The starting design is a helical minibinder of 82 residues, and its target is ATP synthase subunit delta from Lachnospiraceae. Every structure and every effect on binding described here is computed rather than measured.

Target sequence: MPAIRYAHVLSELGISGTAVEETEEILEQTKELKEILEHPVITKENKHDIIDRIFPEEMKNFLKVVVDNGKVDIVMEIFGAYEELEKKRAKIATAKLRYVTLPSEEQKKKMETFICKTFAADGVSWEMKEDPELLGGFILLVDGKEYDYSMAGRLNRLEQTLMRR

Starting design: MALEDLFSLLDPEKAAFFKRILEEGERAYEEGGMTAEKAEELAEKLRQAEEEWSEDEDEEDAEKLKIAALILYVIFRVKARR

This is the structural model for those sequences.
Amino acid sequence: MPAIRYAHVLSELGISGTAVEETEEILEQTKELKEILEHPVITKENKHDIIDRIFPEEMKNFLKVVVDNGKVDIVMEIFGAYEELEKKRAKIATAKLRYVTLPSEEQKKKMETFICKTFAADGVSWEMKEDPELLGGFILLVDGKEYDYSMAGRLNRLEQTLMRR
Amino acid sequence: MALEDLFSLLDPEKAAFFKRILEEGERAYEEGGMTAEKAEELAEKLRQAEEEWSEDEDEEDAEKLKIAALILYVIFRVKARR
């Protein structure tokens, strides 16, 4: 896929997320810009001058390459593939915790160590929410996997086991 | 300047006009005065010139006029947001 190839190049350039986001916004809000950058009457040199006038400094050379190779028509696909590559490179796990009693710093560090080891992550970003309905303990959700260590969960599993008898 | 070369596809009077409008917009941007109102003022000048001149031009020359006006309009609109 050509879009994936260009996205790898963009990712390797190390451009700030702000510059990429601003570039996407300009292209989304100004539909006429694609028409101009693809227009056969407008020379590559003129298209480069237009790019120099309106896009962030970090993005100019990449966009000139996209224009020169006639790939403006897939530029939004390129940005989509780039975003997926950047998610994979971030290595920060998002952990959602539902709890009854706020975990101590020691407990939090232990959970971070478990998460980093289990999910090959370099750090953890926490989203914590108190939930008294758990009756005690906690429920940890990371990368679609749920770890239910709540008292409510234990009672529910026990009830199910007794009801099967 | 490469963009000014595009204006040179027009006769000298029109080329001079578009270069002057571009310079006015660049000056406004550098001085912090490229507001939405300023961009619309410049866009109206472009629209009026395009309308006045296109009535007497053949199809090819009218198209060049439209392209020049569109390019400047897009540049001013983007810069007014930044």
């Amino acid at each position: 896929m050509p879009a994936i190839r260009y996205a790898h190049v963009l990712s390797e350039l190390g451009i700030s997320g702000t510059a990429v986001e601003e570039t996407e916004e300009i292209l989304e809000q100004t539909k006429e810009l694609k028409e101009i950058l693809e227009h056969p009457v407008i020379t590559k040199e003129n298209k480069h001058d237009i790019i120099d006038r309106i896009f962030p400094e970090e993005m100019k050379n990449f966009l000139k390459v996209v224009v020169d190779n006639g790939k403006v028509d897939i530029v939004m696909e390129i940005f989509g593939a780039y975003e997926e590559l950047e998610k994979k490179r971030a290595k920060i796990a998002t952990a959602k915790l539902r709890y009854v009693t706020l975990p101590s710093e020691e407990q939090k560090k232990k959970m971070e160590t478990f998460i980093c080891k289990t999910f090959a992550a370099d750090g953890v970003s926490w989203e914590m929410k108190e939930d008294p309905e758990l009756l005690g303990g906690f429920i940890l959700l990371v990368d679609g996997k749920e770890y239910d260590y709540s008292m409510a969960g234990r009672l529910n599993r026990l009830e199910q086991t007794l009801m099967r008898r | 300047m490469a963009l000014e070369d595009l204006f040179s596809l027009l006769d000298p009077e029109k080329a001079a006009f578009f270069k002057r409008i571009l310079e006015e917009g660049e000056r406004a941007y550098e001085e912090g005065g490229m507001t939405a109102e300023k961009a619309e003022e410049l866009a109206e000048k472009l629209r009026q010139a395009e309308e006045e001149w296109s009535e007497d031009e053949d199809e090819e020359d009218a198209e060049k006029l439209k392209i020049a006006a569109l390019i400047l309009y897009v540049i001013f609109r983007v810069k007014a947001r930044r």

The binder's fourth helix lays I67, L70, I71, V74, I75 and V78 across a largely hydrophobic patch of the target that includes I26, L33, I36, I42, I50 and I54. The first helix begins beside the target's E45 and D49, and the second reaches its R53. Changes are always to the binder, and each design is compared with the best one so far, called the template.

What happens with L3N in the first helix and E26V in the second? The predicted effect is negative. In the template, L3 rests against the target's I50 and R53, with a backbone hydrogen bond to D49, while the binder's E26 forms a salt bridge with R53. The new design cannot be placed reliably on the target. Asparagine is a poor substitute for a hydrophobic leucine and valine has no charge, so either change could be responsible.

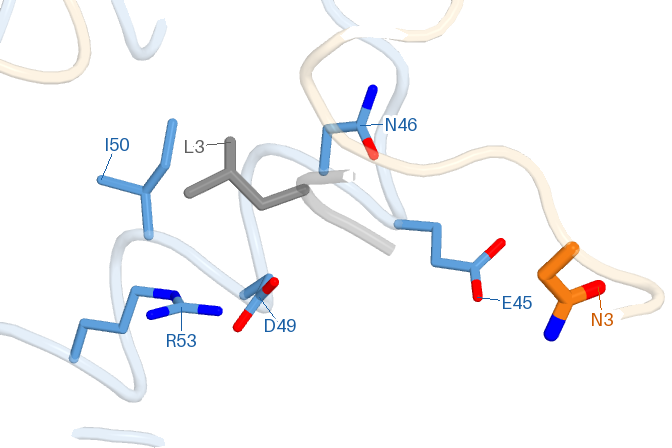
L3N, laid onto the earlier design's pose near target D49, I50 and R53, with the old side chain gray, the new one orange and target residues blue. Only one of the repeated predictions is pictured each time, with dashes for its possible hydrogen bonds; the discussion ignores those that don't recur across predictions.

How do V74E in the fourth helix and R82H at the chain's end fare? This design ranks far lower, and its position on the target is uncertain. V74 normally nestles among the target's T30, E32, L33 and I36, where a glutamate would probably be partly buried beside another acid. Histidine is also unlikely to preserve the salt bridge from R82 to the target's E22, so the cost cannot be assigned to one change.

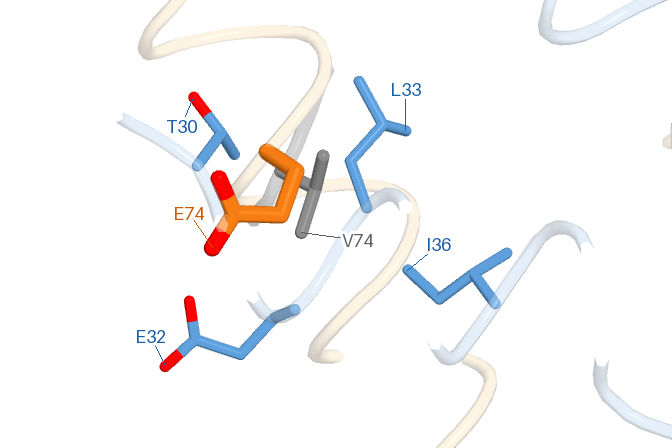
V74E beside target T30, E32, L33 and I36.

What does L22W do in the second helix? The modelled interface deteriorates sharply, leaving no dependable pose. The binder's L22 lies against the target's R53. Tryptophan can stack well with arginine, but here its bulk probably disturbs either that contact or the binder's own helices.

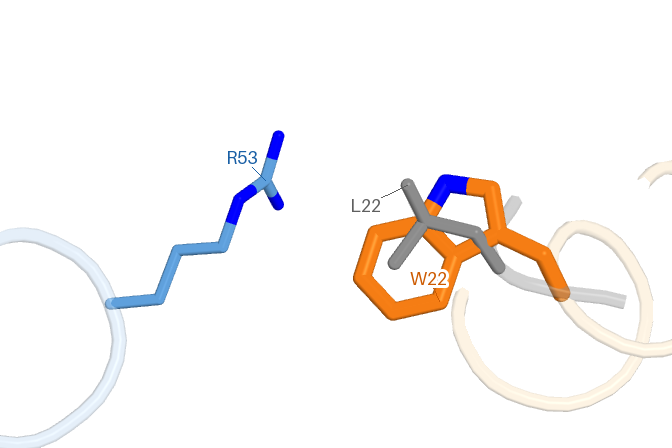
L22W beside target R53.

What about E60K, a charge reversal early in the fourth helix? It is predicted to be neutral. Neither side chain keeps up any contact with the target, which plausibly explains why the charge matters so little. The template stays as it is.

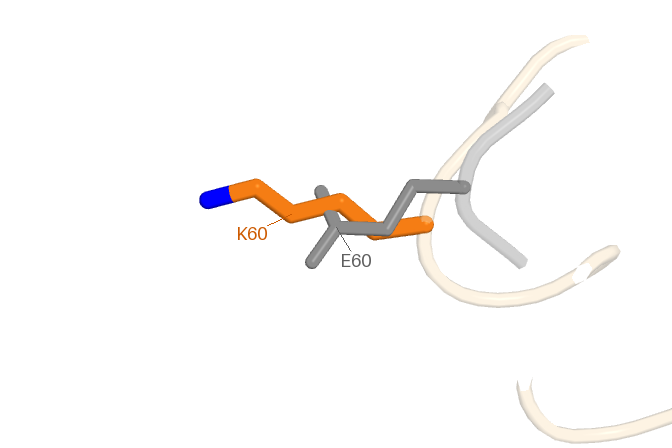
E60K, with no target residue close enough to be drawn.

Where do M34L in a loop and K64I in the fourth helix lead? The design ranks higher and becomes the template. Neither position engages the target steadily, before or after, but the binder's E63 gains a hydrogen bond to the target's H39. The changes may help indirectly by settling the fourth helix, although the contacts do not show how, or which one matters.

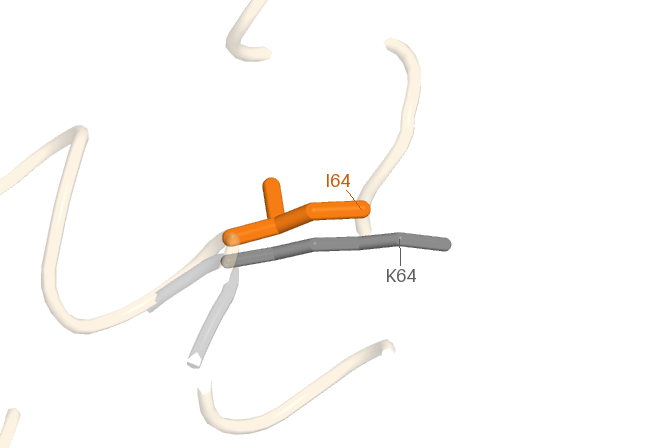
K64I, with no target residue near enough to appear.

How does the design respond to E26Q in the second helix and V78F in the fourth? The pair is computed to be strongly unfavorable, and no trustworthy pose emerges. Glutamine lacks the charge that pairs the binder's E26 with the target's R53. Phenylalanine brings a large ring to the place where valine fits among the target's I26, T30 and I54. Lost attraction and crowding are both plausible causes.

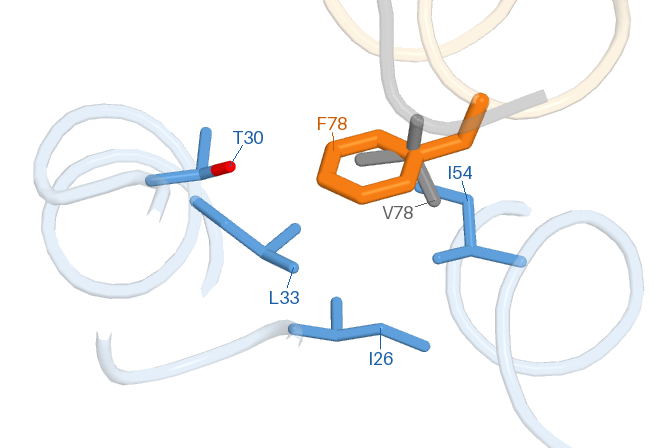
V78F among target I26, T30, L33 and I54.

What follows from A2S, at the start of the first helix? The predicted effect is negative. Alanine sits against the target's E45 and D49 and makes a backbone hydrogen bond to N46. Serine retains only that backbone bond. In this template, the added hydroxyl seems to find no partner to make up for the lost packing.

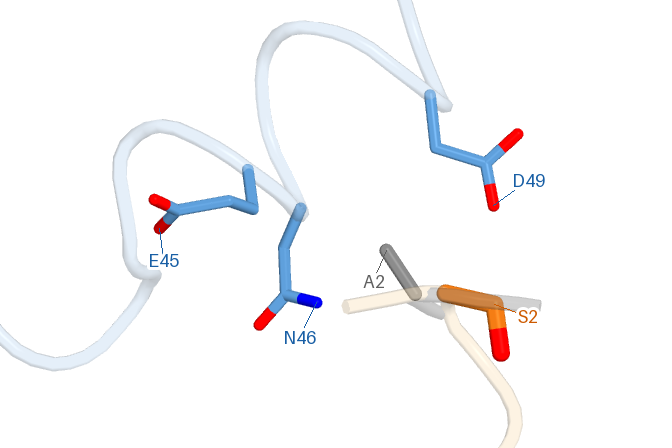
A2S near target E45, N46 and D49.

And M1S at the start of the chain, with V78I in the fourth helix? The modelled interface improves, and both changes are carried forward. Residue 1 only grazes the target's D49 and R53 in either form. Isoleucine at 78 keeps valine's contacts with the target's I26, T30 and I54 and also reaches L33. Its extra carbon may fill the site better, though neither change is tested alone.

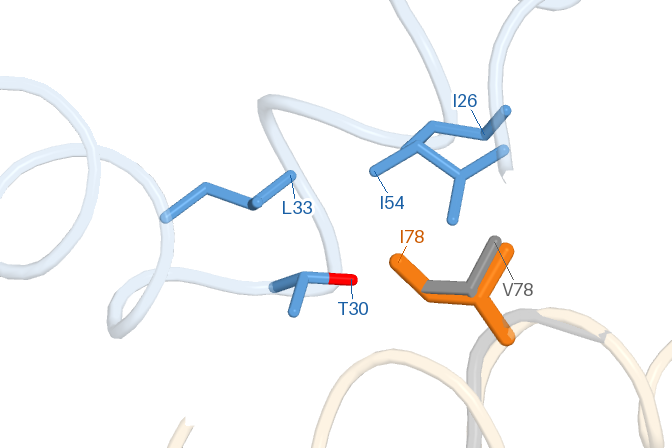
V78I among target I26, T30, L33 and I54.

What comes of L70Y and I75V, both in the fourth helix? The predicted effect is strongly negative, with no clear placement on the target. In the template, L70 covers the target's E32 and I36, and I75 meets I54. Tyrosine may be too bulky for the first site, or valine too short for the second, or both.

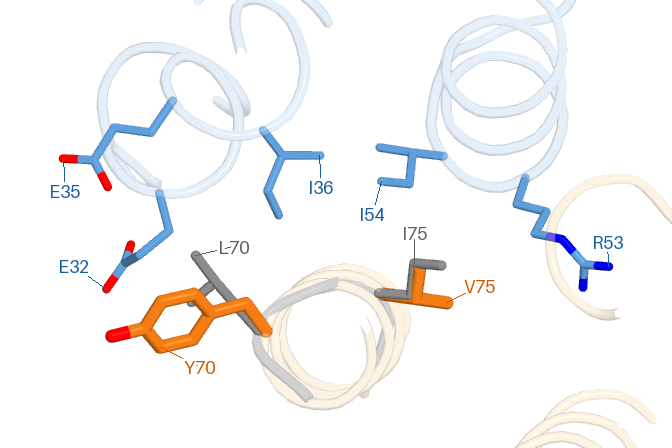
L70Y and I75V beside target E32, E35, I36, R53 and I54.

How does S1N at the start of the chain combine with L22F in the second helix? The design ranks much lower. Asparagine, like serine, just brushes the target's D49 and R53, and phenylalanine still lies against R53. Farther away, the binder's I78 loses touch with the target's I26. These contacts do little to explain so large a drop, but together with L22W the result suggests that an aromatic ring is awkward at position 22.

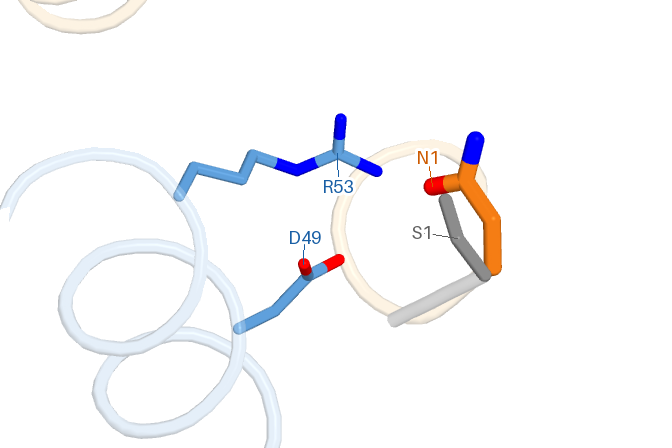
S1N near target D49 and R53.

What if S1Y is paired with I67L in the fourth helix? This is predicted to be deleterious. Tyrosine remains at the fringe of the target's D49 and R53. Leucine at 67 keeps the target's H39 and I42 but trades I36 for V41. The binder's E63 also stops leaning on H39, and V74 loses the target's E32 and L33. Leucine's different branching may shift the helix, though a contribution from the tyrosine cannot be excluded.

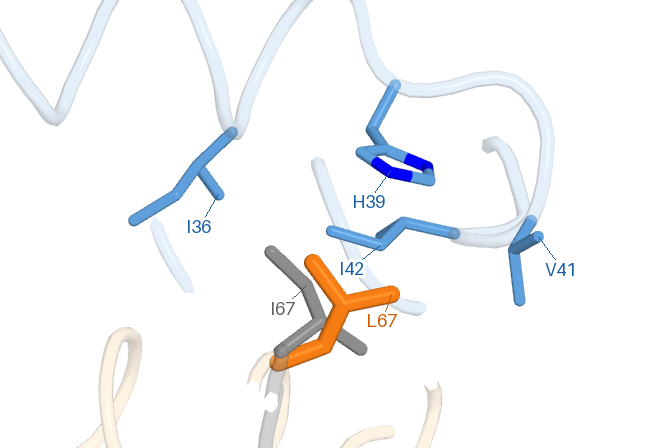
I67L beside target I36, H39, V41 and I42.

What does A2S do in the present template? The predicted effect is positive, and the serine is kept. Like alanine, it touches the target's E45 and makes backbone hydrogen bonds to N46 and D49. It now adds hydrogen bonds of its own to N46, D49 and the backbone of E45, while the binder's R81 gives up one to the target's T30.

The same change ranked lower before M1S and V78I entered the template. Those changes may have positioned the start of the helix so that the hydroxyl can reach its partners. A substitution's value can depend on the sequence around it.

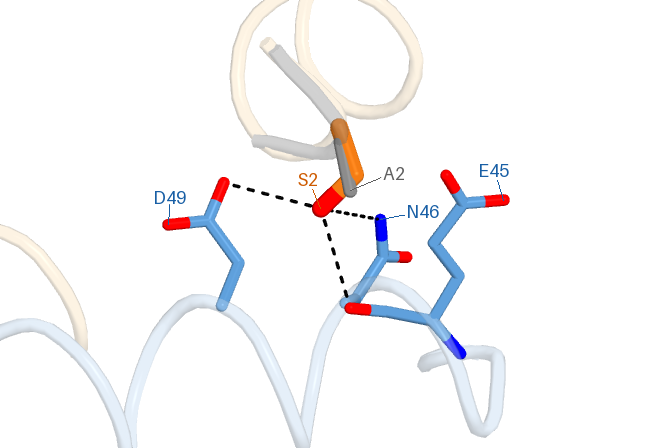
A2S beside target E45, N46 and D49.

How does S2Y fare at that same position? It is computed to be highly unfavorable, and the binder's location becomes uncertain. Tyrosine also has a hydroxyl, but carries it at the far end of a large ring. It probably cannot fit where serine bonds closely with the target's E45, N46 and D49.

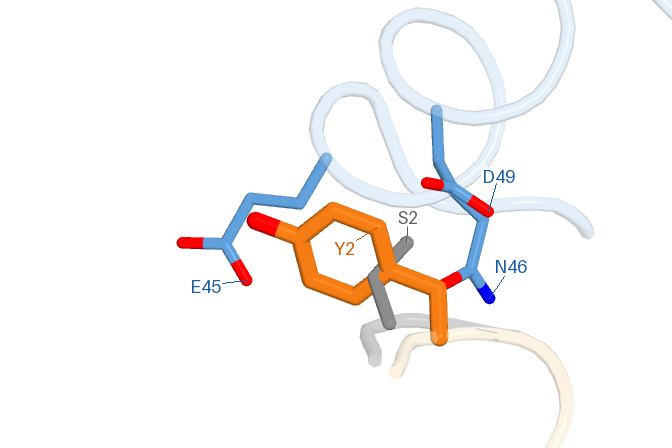
S2Y beside target E45, N46 and D49.

What is the effect of L70K with I78F, both in the fourth helix? The modelled interface deteriorates greatly. Lysine retains contact with the target's E32 and I36 and forms a salt bridge with E35, while phenylalanine keeps the target's I26, T30 and I54 but loses L33. The binder's I75 gains contact with the target's R53, yet its E63, I67 and V74 lose packing against H39, I36 and E32, respectively.

The new salt bridge apparently cannot offset a poorer fit along the helix. Both designs with phenylalanine at 78 rank far lower, which makes the ring a suspect, although each carries a second change.

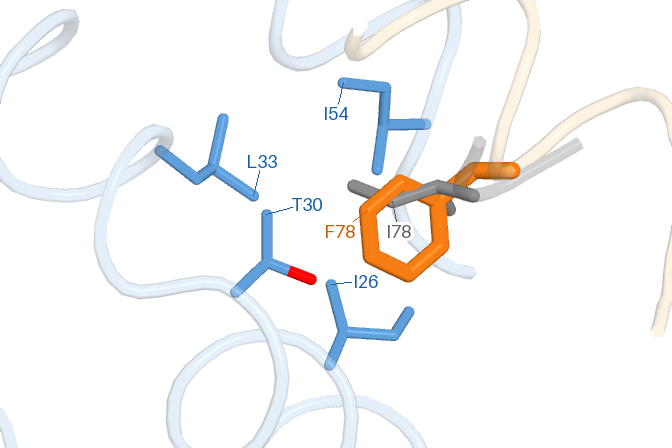
I78F among target I26, T30, L33 and I54.

What does V74L do in the middle of the hydrophobic face? The design ranks lower. Leucine still meets the target's T30, E32 and L33 but loses I36. The binder's I67 slips from I36 toward V41, its I71 loses I42, and its E63 no longer rests on H39. The longer side chain seems to nudge the helix out of position, so a larger hydrophobic residue does not necessarily pack better.

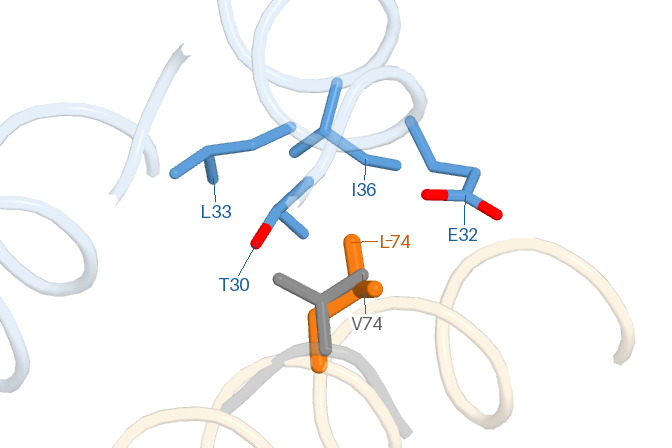
V74L beside target T30, E32, L33 and I36.

And I71A, one helical turn earlier? The change is computed to be unfavorable. Isoleucine fills the space between the target's I36, I42 and I50, whereas alanine only skims I36 and I50. The binder's L6 picks up contact with I42, but this probably does not compensate for the hollow left behind.

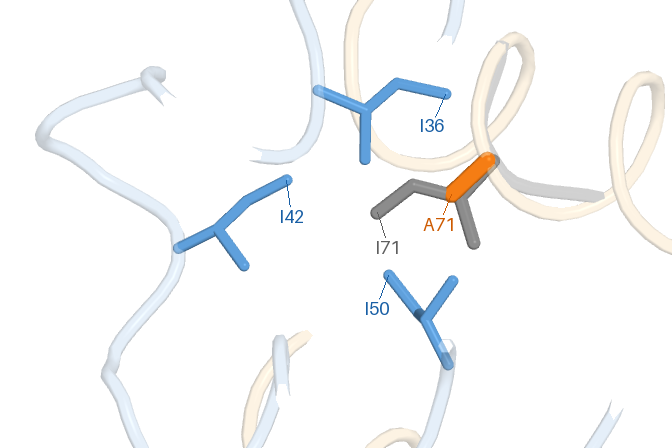
I71A among target I36, I42 and I50.

What happens with K66R, also in the fourth helix? It is predicted to be beneficial, and it joins the template. Lysine has no lasting contact with the target, while arginine forms a salt bridge with the target's E35. Both are positive, so arginine's longer reach and broader charged group probably make the difference. The design gains even though the binder's E63 now lies near the like charge of E35.

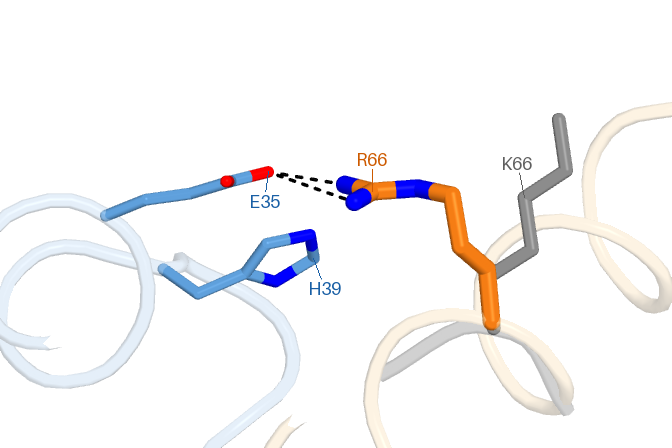
K66R near target E35 and H39.

This design is the best overall. It carries M1S, A2S, M34L, K64I, K66R and V78I, ranks far higher than the starting design, and has a confidently predicted interface.

Final design: SSLEDLFSLLDPEKAAFFKRILEEGERAYEEGGLTAEKAEELAEKLRQAEEEWSEDEDEEDAEILRIAALILYVIFRIKARR

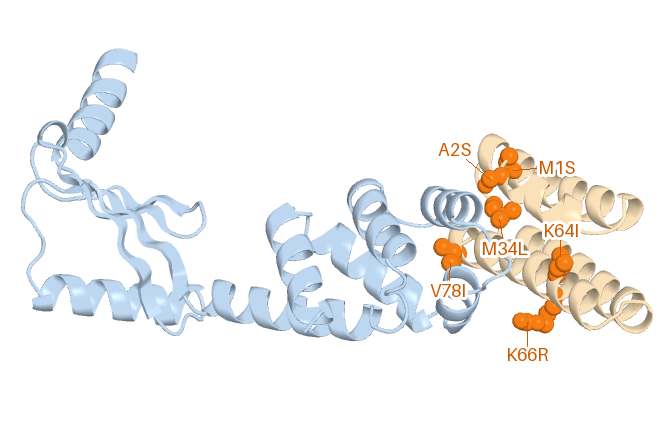
The final complex, with the target pale blue, the binder pale orange and the side chains that differ from the start shown as orange spheres.

For this target, the predictions favor a helix of closely fitted aliphatic side chains. Binder I71 fills the space among the target's I36, I42 and I50, and compact V74 suits the site beside T30, L33 and I36. The best design completes this face with I67, L70, I75 and I78, though changes at those positions were only tested in pairs. Its L3 adds packing against the target's I50 and R53.

Around that core, the predictions favor well-placed polar partners. Position 2 needs a small residue, with serine preferred when it can bond to the target's E45, N46 and D49. Arginine at 66 pairs with the target's E35. The best design also keeps salt bridges from its E26 to the target's R53 and from its R77 to E32, and a hydrogen bond from its E63 to H39.

The predictions argue against large aromatic residues at binder positions 2 and 22, a longer side chain at 74 and a much smaller one at 71. Less certainly, because the evidence comes from paired changes, they discourage rings at 70 and 78, charges at 70 and 74, and removal of the negative charge at 26.